The target is the alpha/beta hydrolase fold-3 domain-containing protein from Oleomonas cavernae.

Target sequence: MTVIQAAIRPSPLDDDAREGIRVMRHPIERPDGSALDLRAYLPACWGTARPALCRLAAGGAADDRLARRLAALLGCVVVSVDYARGPDGPLPQALDDCYAGLAWLHSQTALLKVDPHRVAVAAPAREGGLALALLRLARRRRVFPIVCALRIETLDDLQSL

Starting minibinder: MSLEELQEKYAERLFNNPKPNDDDFLQAFIERMKKYLSKEDIKKLEKLKKEGLANDDIKDEKKQEELFEEFFELIKKYFKAVEKQ

A model of the two together, with the target as the first chain:
Amino acid sequence: MTVIQAAIRPSPLDDDAREGIRVMRHPIERPDGSALDLRAYLPACWGTARPALCRLAAGGAADDRLARRLAALLGCVVVSVDYARGPDGPLPQALDDCYAGLAWLHSQTALLKVDPHRVAVAAPAREGGLALALLRLARRRRVFPIVCALRIETLDDLQSL
Amino acid sequence: MSLEELQEKYAERLFNNPKPNDDDFLQAFIERMKKYLSKEDIKKLEKLKKEGLANDDIKDEKKQEELFEEFFELIKKYFKAVEKQ
């Protein structure tokens, strides 16, 4: 069973299926052999050509809850990138991790039903430099488009954007 | 308003017609970087912000590349400073 086939089926977090959110996990091998964890949060099946967020987040239960609520509220796919970080912020490999997550999202747009021209980067303020670096790197390379970078700490931030 | 209508309203605002909010992001990040980078490097960041680093309206692609490279070098310094702590 491939990672994509597993993502089609309900996850061990099936309690979220009552809210219409499915979660798939997709590890990517880094050059040093360690795993980069990607988690895709898919809203309930409705239409095609959904928007997507490439979310740069610190992980944990609170980040998982926010990703689920963003997917549900916005009707978008959320891909959370568990980039390399230390206690005080991202490690040097973090930009490469985020770019790999973006590349993966774009490689899966047909299966995820994502409009590849409606992909944004989302991050909390503490990761603002990483988010802007990813945006600029992606725009310089012109392979995986990103429409903007959004500062999102909580759902309340959507009101001010 | 139905959930679907709310979702379309957010999609239009955030994805179809996004506002240039990179300046707020960059300013928040500069405040955090003050903890880790020298005053000289922070001055460089403030100058890059004024020159429109986060603004896509700069049509001179060579200037955009130069701004990106300066920004990326400061980001590498930030990552190193974070790693040392």
């Amino acid at each position: 069973m491939t990672v994509i086939q597993a993502a089609i089926r309900p996850s061990p977090l099936d309690d979220d299926a009552r809210e219409g959110i499915r979660v798939m996990r997709h590890p990517i091998e880094r050059p040093d052999g360690s795993a980069l964890d990607l988690r895709a949060y898919l809203p309930a099946c409705w239409g095609t050509a959904r928007p997507a967020l490439c979310r740069l987040a610190a992980g944990g239960a609170a980040d998982d809850r926010l990703a689920r609520r963003l997917a549900a509220l916005l009707g978008c796919v959320v891909v959370s990138v568990d980039y390399a970080r230390g206690p005080d912020g991202p490690l040097p490999q973090a930009l490469d991790d985020c770019y790999a997550g973006l590349a993966w999202l774009h490689s899966q747009t047909a299966l995820l039903k994502v409009d590849p021209h409606r992909v944004a980067v989302a991050a909390p303020a503490r990761e603002g430099g990483l988010a802007l670096a990813l945006l600029r790197l992606a725009r310089r390379r012109r392979v995986f488009p990103i429409v903007c970078a959004l500062r999102i700490e909580t759902l309340d931030d959507l009101q001010s954007l | 308003m139905s959930l679907e209508e709310l979702q379309e309203k957010y999609a239009e605002r955030l994805f179809n017609n996004p506002k240039p909010n990179d300046d707020d992001f960059l300013q928040a990040f500069i405040e955090r970087m003050k903890k880790y980078l020298s005053k000289e490097d922070i001055k460089k960041l403030e100058k890059l912000k004024k020159e429109g680093l986060a603004n896509d309206d700069i049509k001179d692609e060579k200037k955009q590349e130069e701004l990106f490279e300066e920004f990326f070098e400061l980001i590498k310094k930030y990552f190193k400073a974070v790693e040392k702590q």

All structures and binding outcomes here come from computed models of the complex, not from measurements.

## Mutant 1

R13->I + F25->D + L26->I + A54->Q changes the starting design, the first incumbent. Binder R13 hydrogen-bonds to the backbone of target L158 and L161, and F25 nestles among target G128, L132, L150 and their neighbours. Binder L26 meets target L132, while A54 grazes target R136.

The predicted loss is large, and the binder cannot be placed reliably. Putting a charge in F25's mostly nonpolar site is a likely cause, though no mutation is isolated.

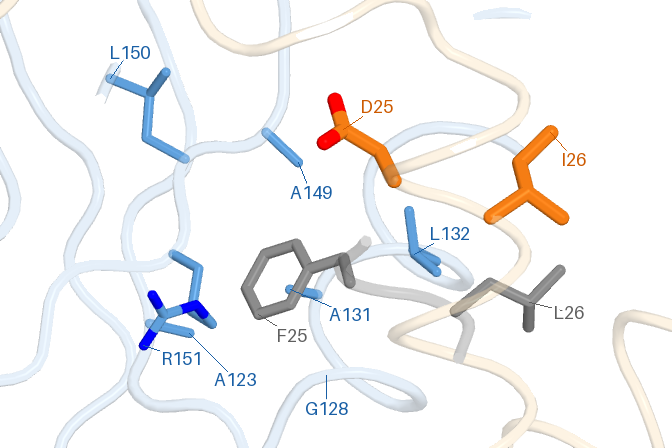
F25->D + L26->I laid onto the incumbent's pose, with old side chains gray, new ones orange and target residues, including G128, L132 and L150, blue. Throughout, dashed lines are the polar contacts of just the one model drawn; a bond that most other predictions lack is treated as absent in the text.

## Mutant 2

In L14->F + F68->L + E83->I, the old residues touch separate patches: binder L14 against target L74, L150 and L161; F68 against target R136, L137 and R140; E83 against target L91 and P92.

A large predicted loss follows, with no dependable binding mode. Phenylalanine may crowd the leucines around binder position 14, but the blame cannot be apportioned.

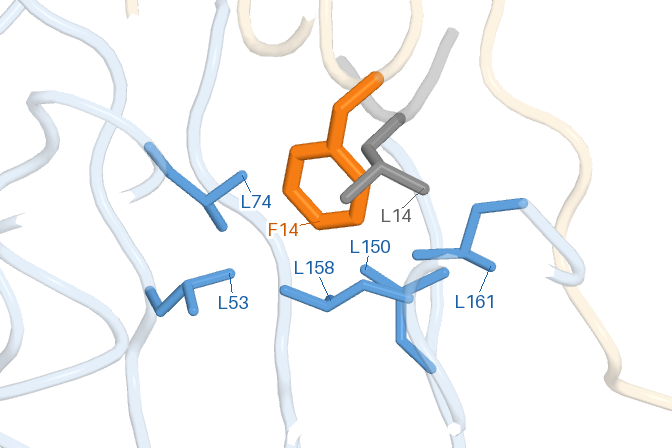
L14->F among target L53, L74, L150, L158 and L161.

## Mutant 3

G52->D + L53->W + F71->V + I75->Q spans a binder loop and helix 4. G52 brushes target R136, to which the backbone of binder L53 hydrogen-bonds. F71 rests on target L132 and A133, and I75 on target G129.

This brings a large predicted loss and leaves the docking uncertain. The shorter valine and polar glutamine plausibly weaken helix 4's hydrophobic face; the loop mutations may contribute too.

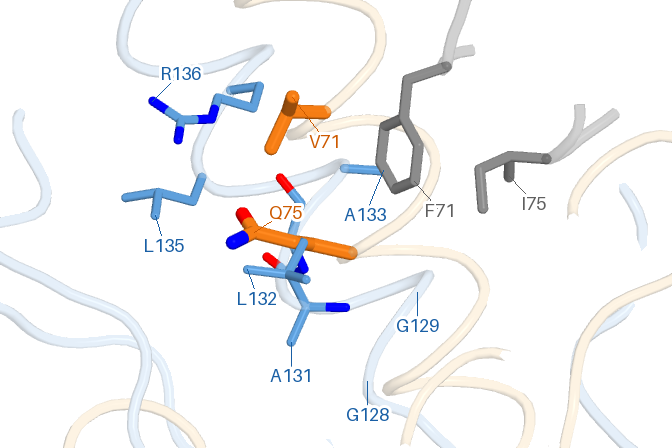
F71->V + I75->Q laid onto the incumbent's pose near target G129, L132 and A133.

## Mutant 4

N21->T alters a binder loop residue that only skims target A149, L150, R151 and L161.

The result is a predicted loss, without a trustworthy placement. Such light starting contacts do not explain it.

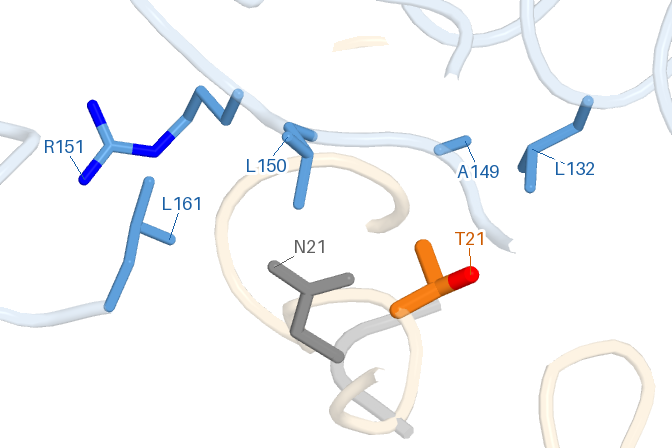
N21->T near target A149, L150, R151 and L161.

## Mutant 5

Y10->G replaces a binder helix 1 tyrosine lying against target L73, L74 and L158.

It registers as a predicted loss, and the complex is poorly defined. Glycine offers these leucines no side chain and tends to loosen helices; either effect could be responsible.

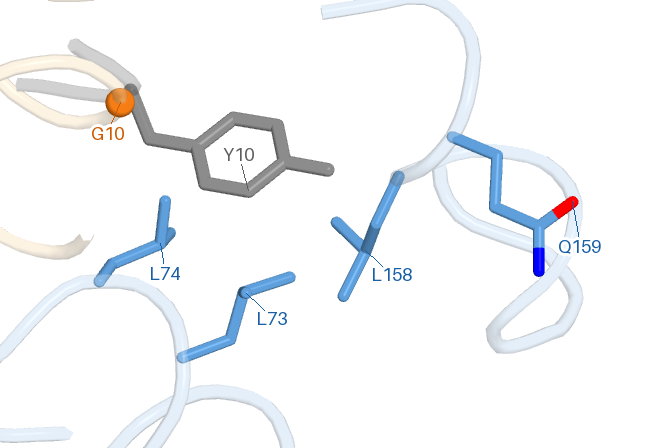
Y10->G beside target L73, L74 and L158.

## Mutant 6

A11->H changes a binder helix 1 alanine just within reach of target P51 and R118.

A predicted gain makes this the incumbent. H11 leans on target P51 and hydrogen-bonds to the backbone of target L74 and G75. Its ring probably bridges a gap that alanine leaves open, outweighing binder E83's lost contact with target L91.

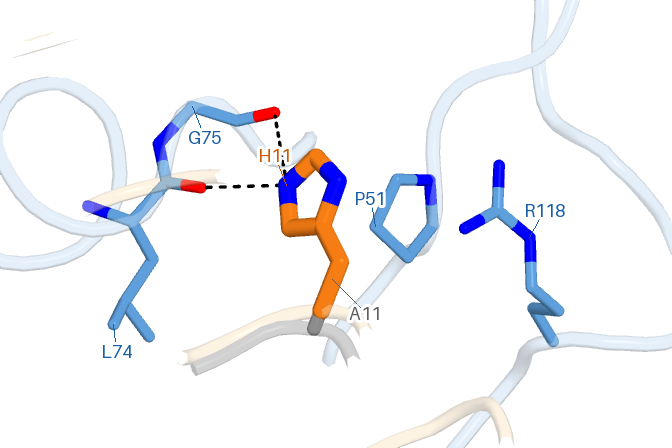
A11->H with target P51, L74, G75 and R118.

## Mutant 7

D56->P substitutes a binder loop aspartate that forms salt bridges with target R136 and R139.

The outcome is a predicted loss. Proline makes no lasting target contact, although binder L53 now presses against target R136. Removing the charge that complements these arginines is the likely cost.

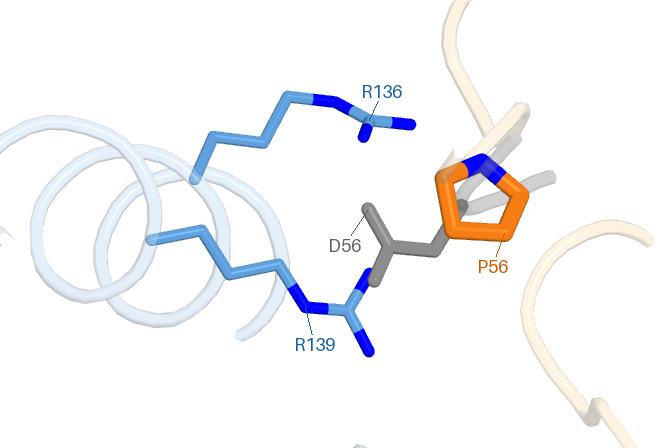
D56->P facing target R136 and R139.

## Mutant 8

The mutations are N21->T + L53->F + E61->D + E65->D. In the incumbent, binder N21 hydrogen-bonds to target A149's backbone, and binder L53's backbone to target R136. E61 grazes target R142, while E65 lies along target R140 in a salt bridge.

Together they give a predicted gain and are carried forward. F53 lies against target R136 and D65 keeps the salt bridge, but T21 makes only glancing contacts and D61 nothing persistent. Binder Y36 and Q85 pick up target D88. An aromatic ring suits arginine's flat charged group, so F53 may help, though it is not isolated. N21->T, unfavorable alone, is tolerated in this setting.

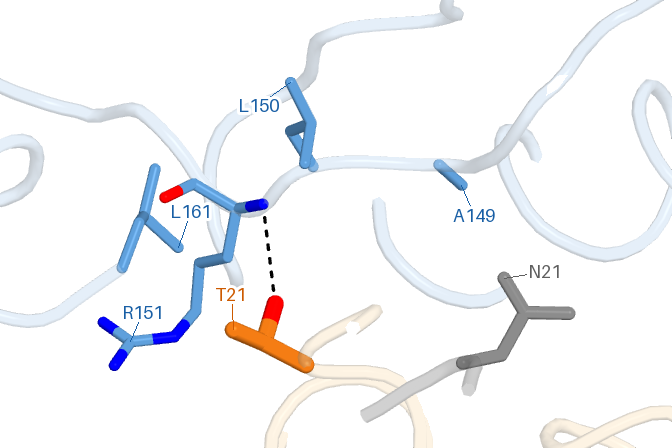
N21->T near target A149, L150, R151 and L161, with the old binder laid onto the new pose.

## Mutant 9

F71->W enlarges a binder helix 4 ring that covers target G129, L132 and A133.

This single mutation produces a large predicted loss. W71 stays on target G129 and hydrogen-bonds to its backbone, but gives up L132 and A133. Binder L14 also leaves target L150. The indole probably fits this close approach between helices poorly, disturbing distant contacts.

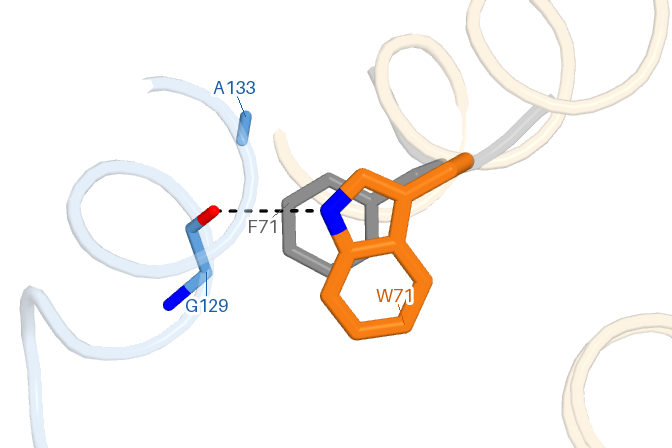
F71->W by target G129 and A133, with the old binder laid onto the new pose.

## Mutant 10

N16->D + D22->Q + A54->M involves binder N16, hydrogen-bonded to target R118, and binder D22 and A54, both in faint contact with target L132.

The combination is a predicted loss. D16 forms a salt bridge with target R118, M54 reaches target L132, and Q22 skims target S160 and L161. However, binder Y10, H11 and L14 shed contacts along target L73 to G75, which may outweigh those additions.

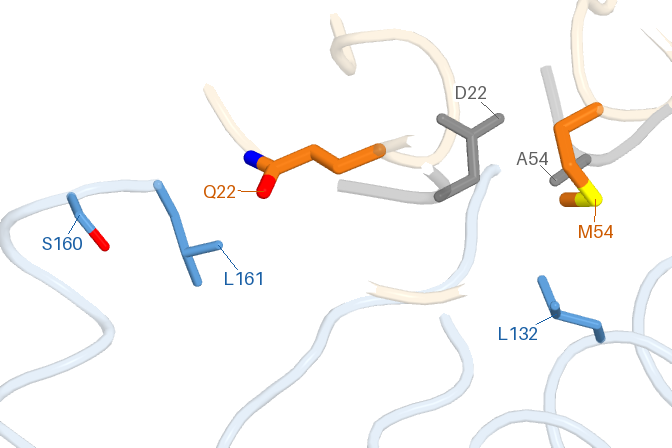
D22->Q + A54->M with target L132, S160 and L161.

## Mutant 11

L26->F exchanges the binder helix 2 leucine resting on target L132.

A predicted loss results. F26 meets the same residue, while binder A28 loses target A125. The extra bulk finds no new partner and may nudge the helix aside.

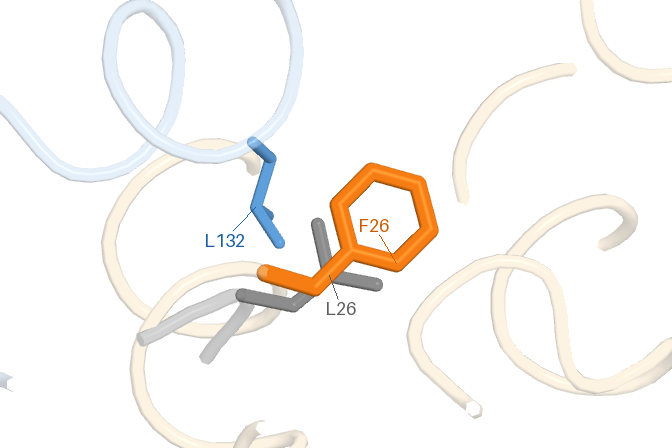
L26->F against target L132.

## Mutant 12

Y10->L + F68->L + K76->Q replaces binder Y10, on target L73, L74 and L158, and binder F68, on target R136, L137 and R140. Binder K76 has no regular target partner.

The set yields a predicted gain and becomes the incumbent. The pose shifts: L10 retains target L74, L68 fits among target L95, A133, R136 and L137, and Q76 brushes target P90 to P92. Binder D22 gains target L135, C148 and a hydrogen bond to A149's backbone, while helix 1 sheds some contacts.

Smaller hydrophobic side chains may let the binder reseat, with leucine at position 10 preserving packing that glycine cannot. F68->L also appears in mutant 2, so a losing combination does not rule out each member.

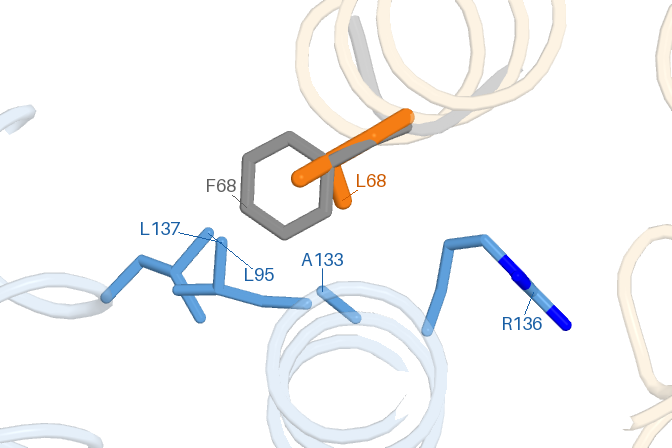
F68->L among target L95, A133, R136 and L137, with the old binder laid onto the new pose.

## Mutant 13

Before L6->M + N16->Q + D22->R, binder L6 grazes target L73 and N16 hydrogen-bonds to target R118. Binder D22 touches target L135 and C148, pairs with R139 and bonds to A149's backbone.

Here the predicted loss is large. M6 finds target V3, but Q16 disengages and R22 only skims target A149. Charge reversal beside target R139 is the likeliest explanation, though it is not tested alone.

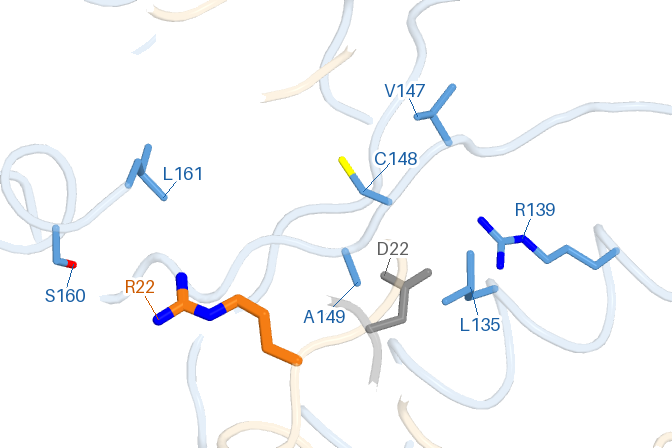
D22->R near target L135, R139, C148 and A149.

## Mutant 14

F72->W enlarges a binder helix 4 ring that touches target P92 and L95.

The mutation is a predicted gain and is kept. W72 spans target L95, L130 and A133, while binder L68 relinquishes L95. New hydrogen bonds join binder I58, Q64 and K80 to target R142, R140 and D88, respectively. Unlike binder position 71, this one apparently faces a hydrophobic patch with room for an indole.

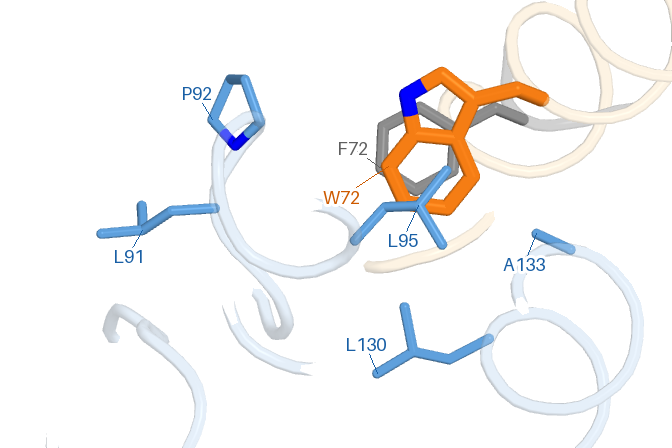
F72->W with target P92, L95, L130 and A133.

## Mutant 15

R13->L + F25->L + V82->A + E83->D shortens several binder side chains. R13 bonds to the backbone of target L158 and L161, and F25 sits among target G128, L132 and A149 to R151. V82 touches target R126, while E83 pairs with target R85 and R126.

The models show a predicted loss. L13 turns to target I4, L25 keeps only marginal contacts and A82 disengages. D83 touches target D88 but lacks the salt bridges. Reduced reach is a plausible shared cause.

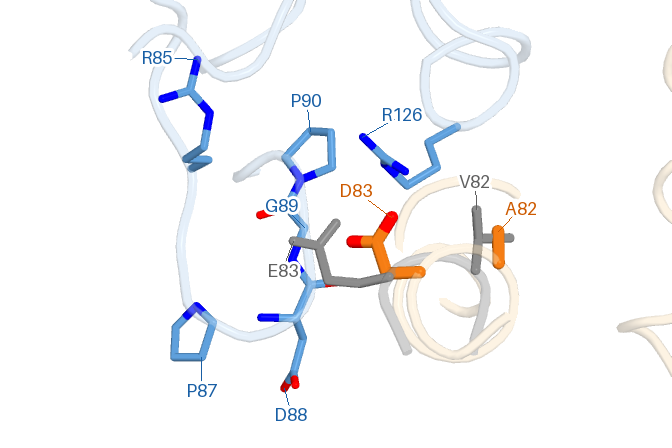
V82->A + E83->D near target R85, D88, G89 and R126.

## What the target wants

Mutant 14 is the overall best, a large predicted gain over the start with a confidently modelled interface. It carries Y10->L + A11->H + N21->T + L53->F + E61->D + E65->D + F68->L + F72->W + K76->Q.

Final sequence: MSLEELQEKLHERLFNNPKPTDDDFLQAFIERMKKYLSKEDIKKLEKLKKEGFANDDIKDDKKQDELLEEFWELIQKYFKAVEKQ

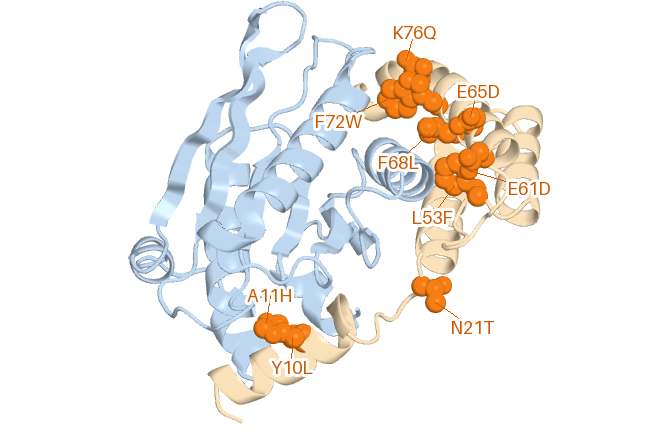
The final complex, with the target pale blue, the binder pale orange and side chains that differ from the start as orange spheres.

The predictions favor a hydrophobic centre, with binder F25, L26, F29, L68, F71 and W72 covering the target helix from G128 to L137. On binder helix 1, they favor nonpolar side chains at 10, 14 and 15, plus histidine at 11 to reach the target backbone. Among the retained mutations, only H11 and W72 show a predicted gain individually.

Around that centre, the models favor acids facing arginines: binder D22 and D56 at target R139, D61 and D65 at target R140, and E83 at target R85 and R126. Binder F53 covers target R136, and R13 holds the backbone of the target's C-terminal end.

The predictions argue against glycine at binder position 10, proline at 56, and extra bulk at 26 or 71. Less directly, combined mutations count against shrinking F25 or placing a positive charge at 22.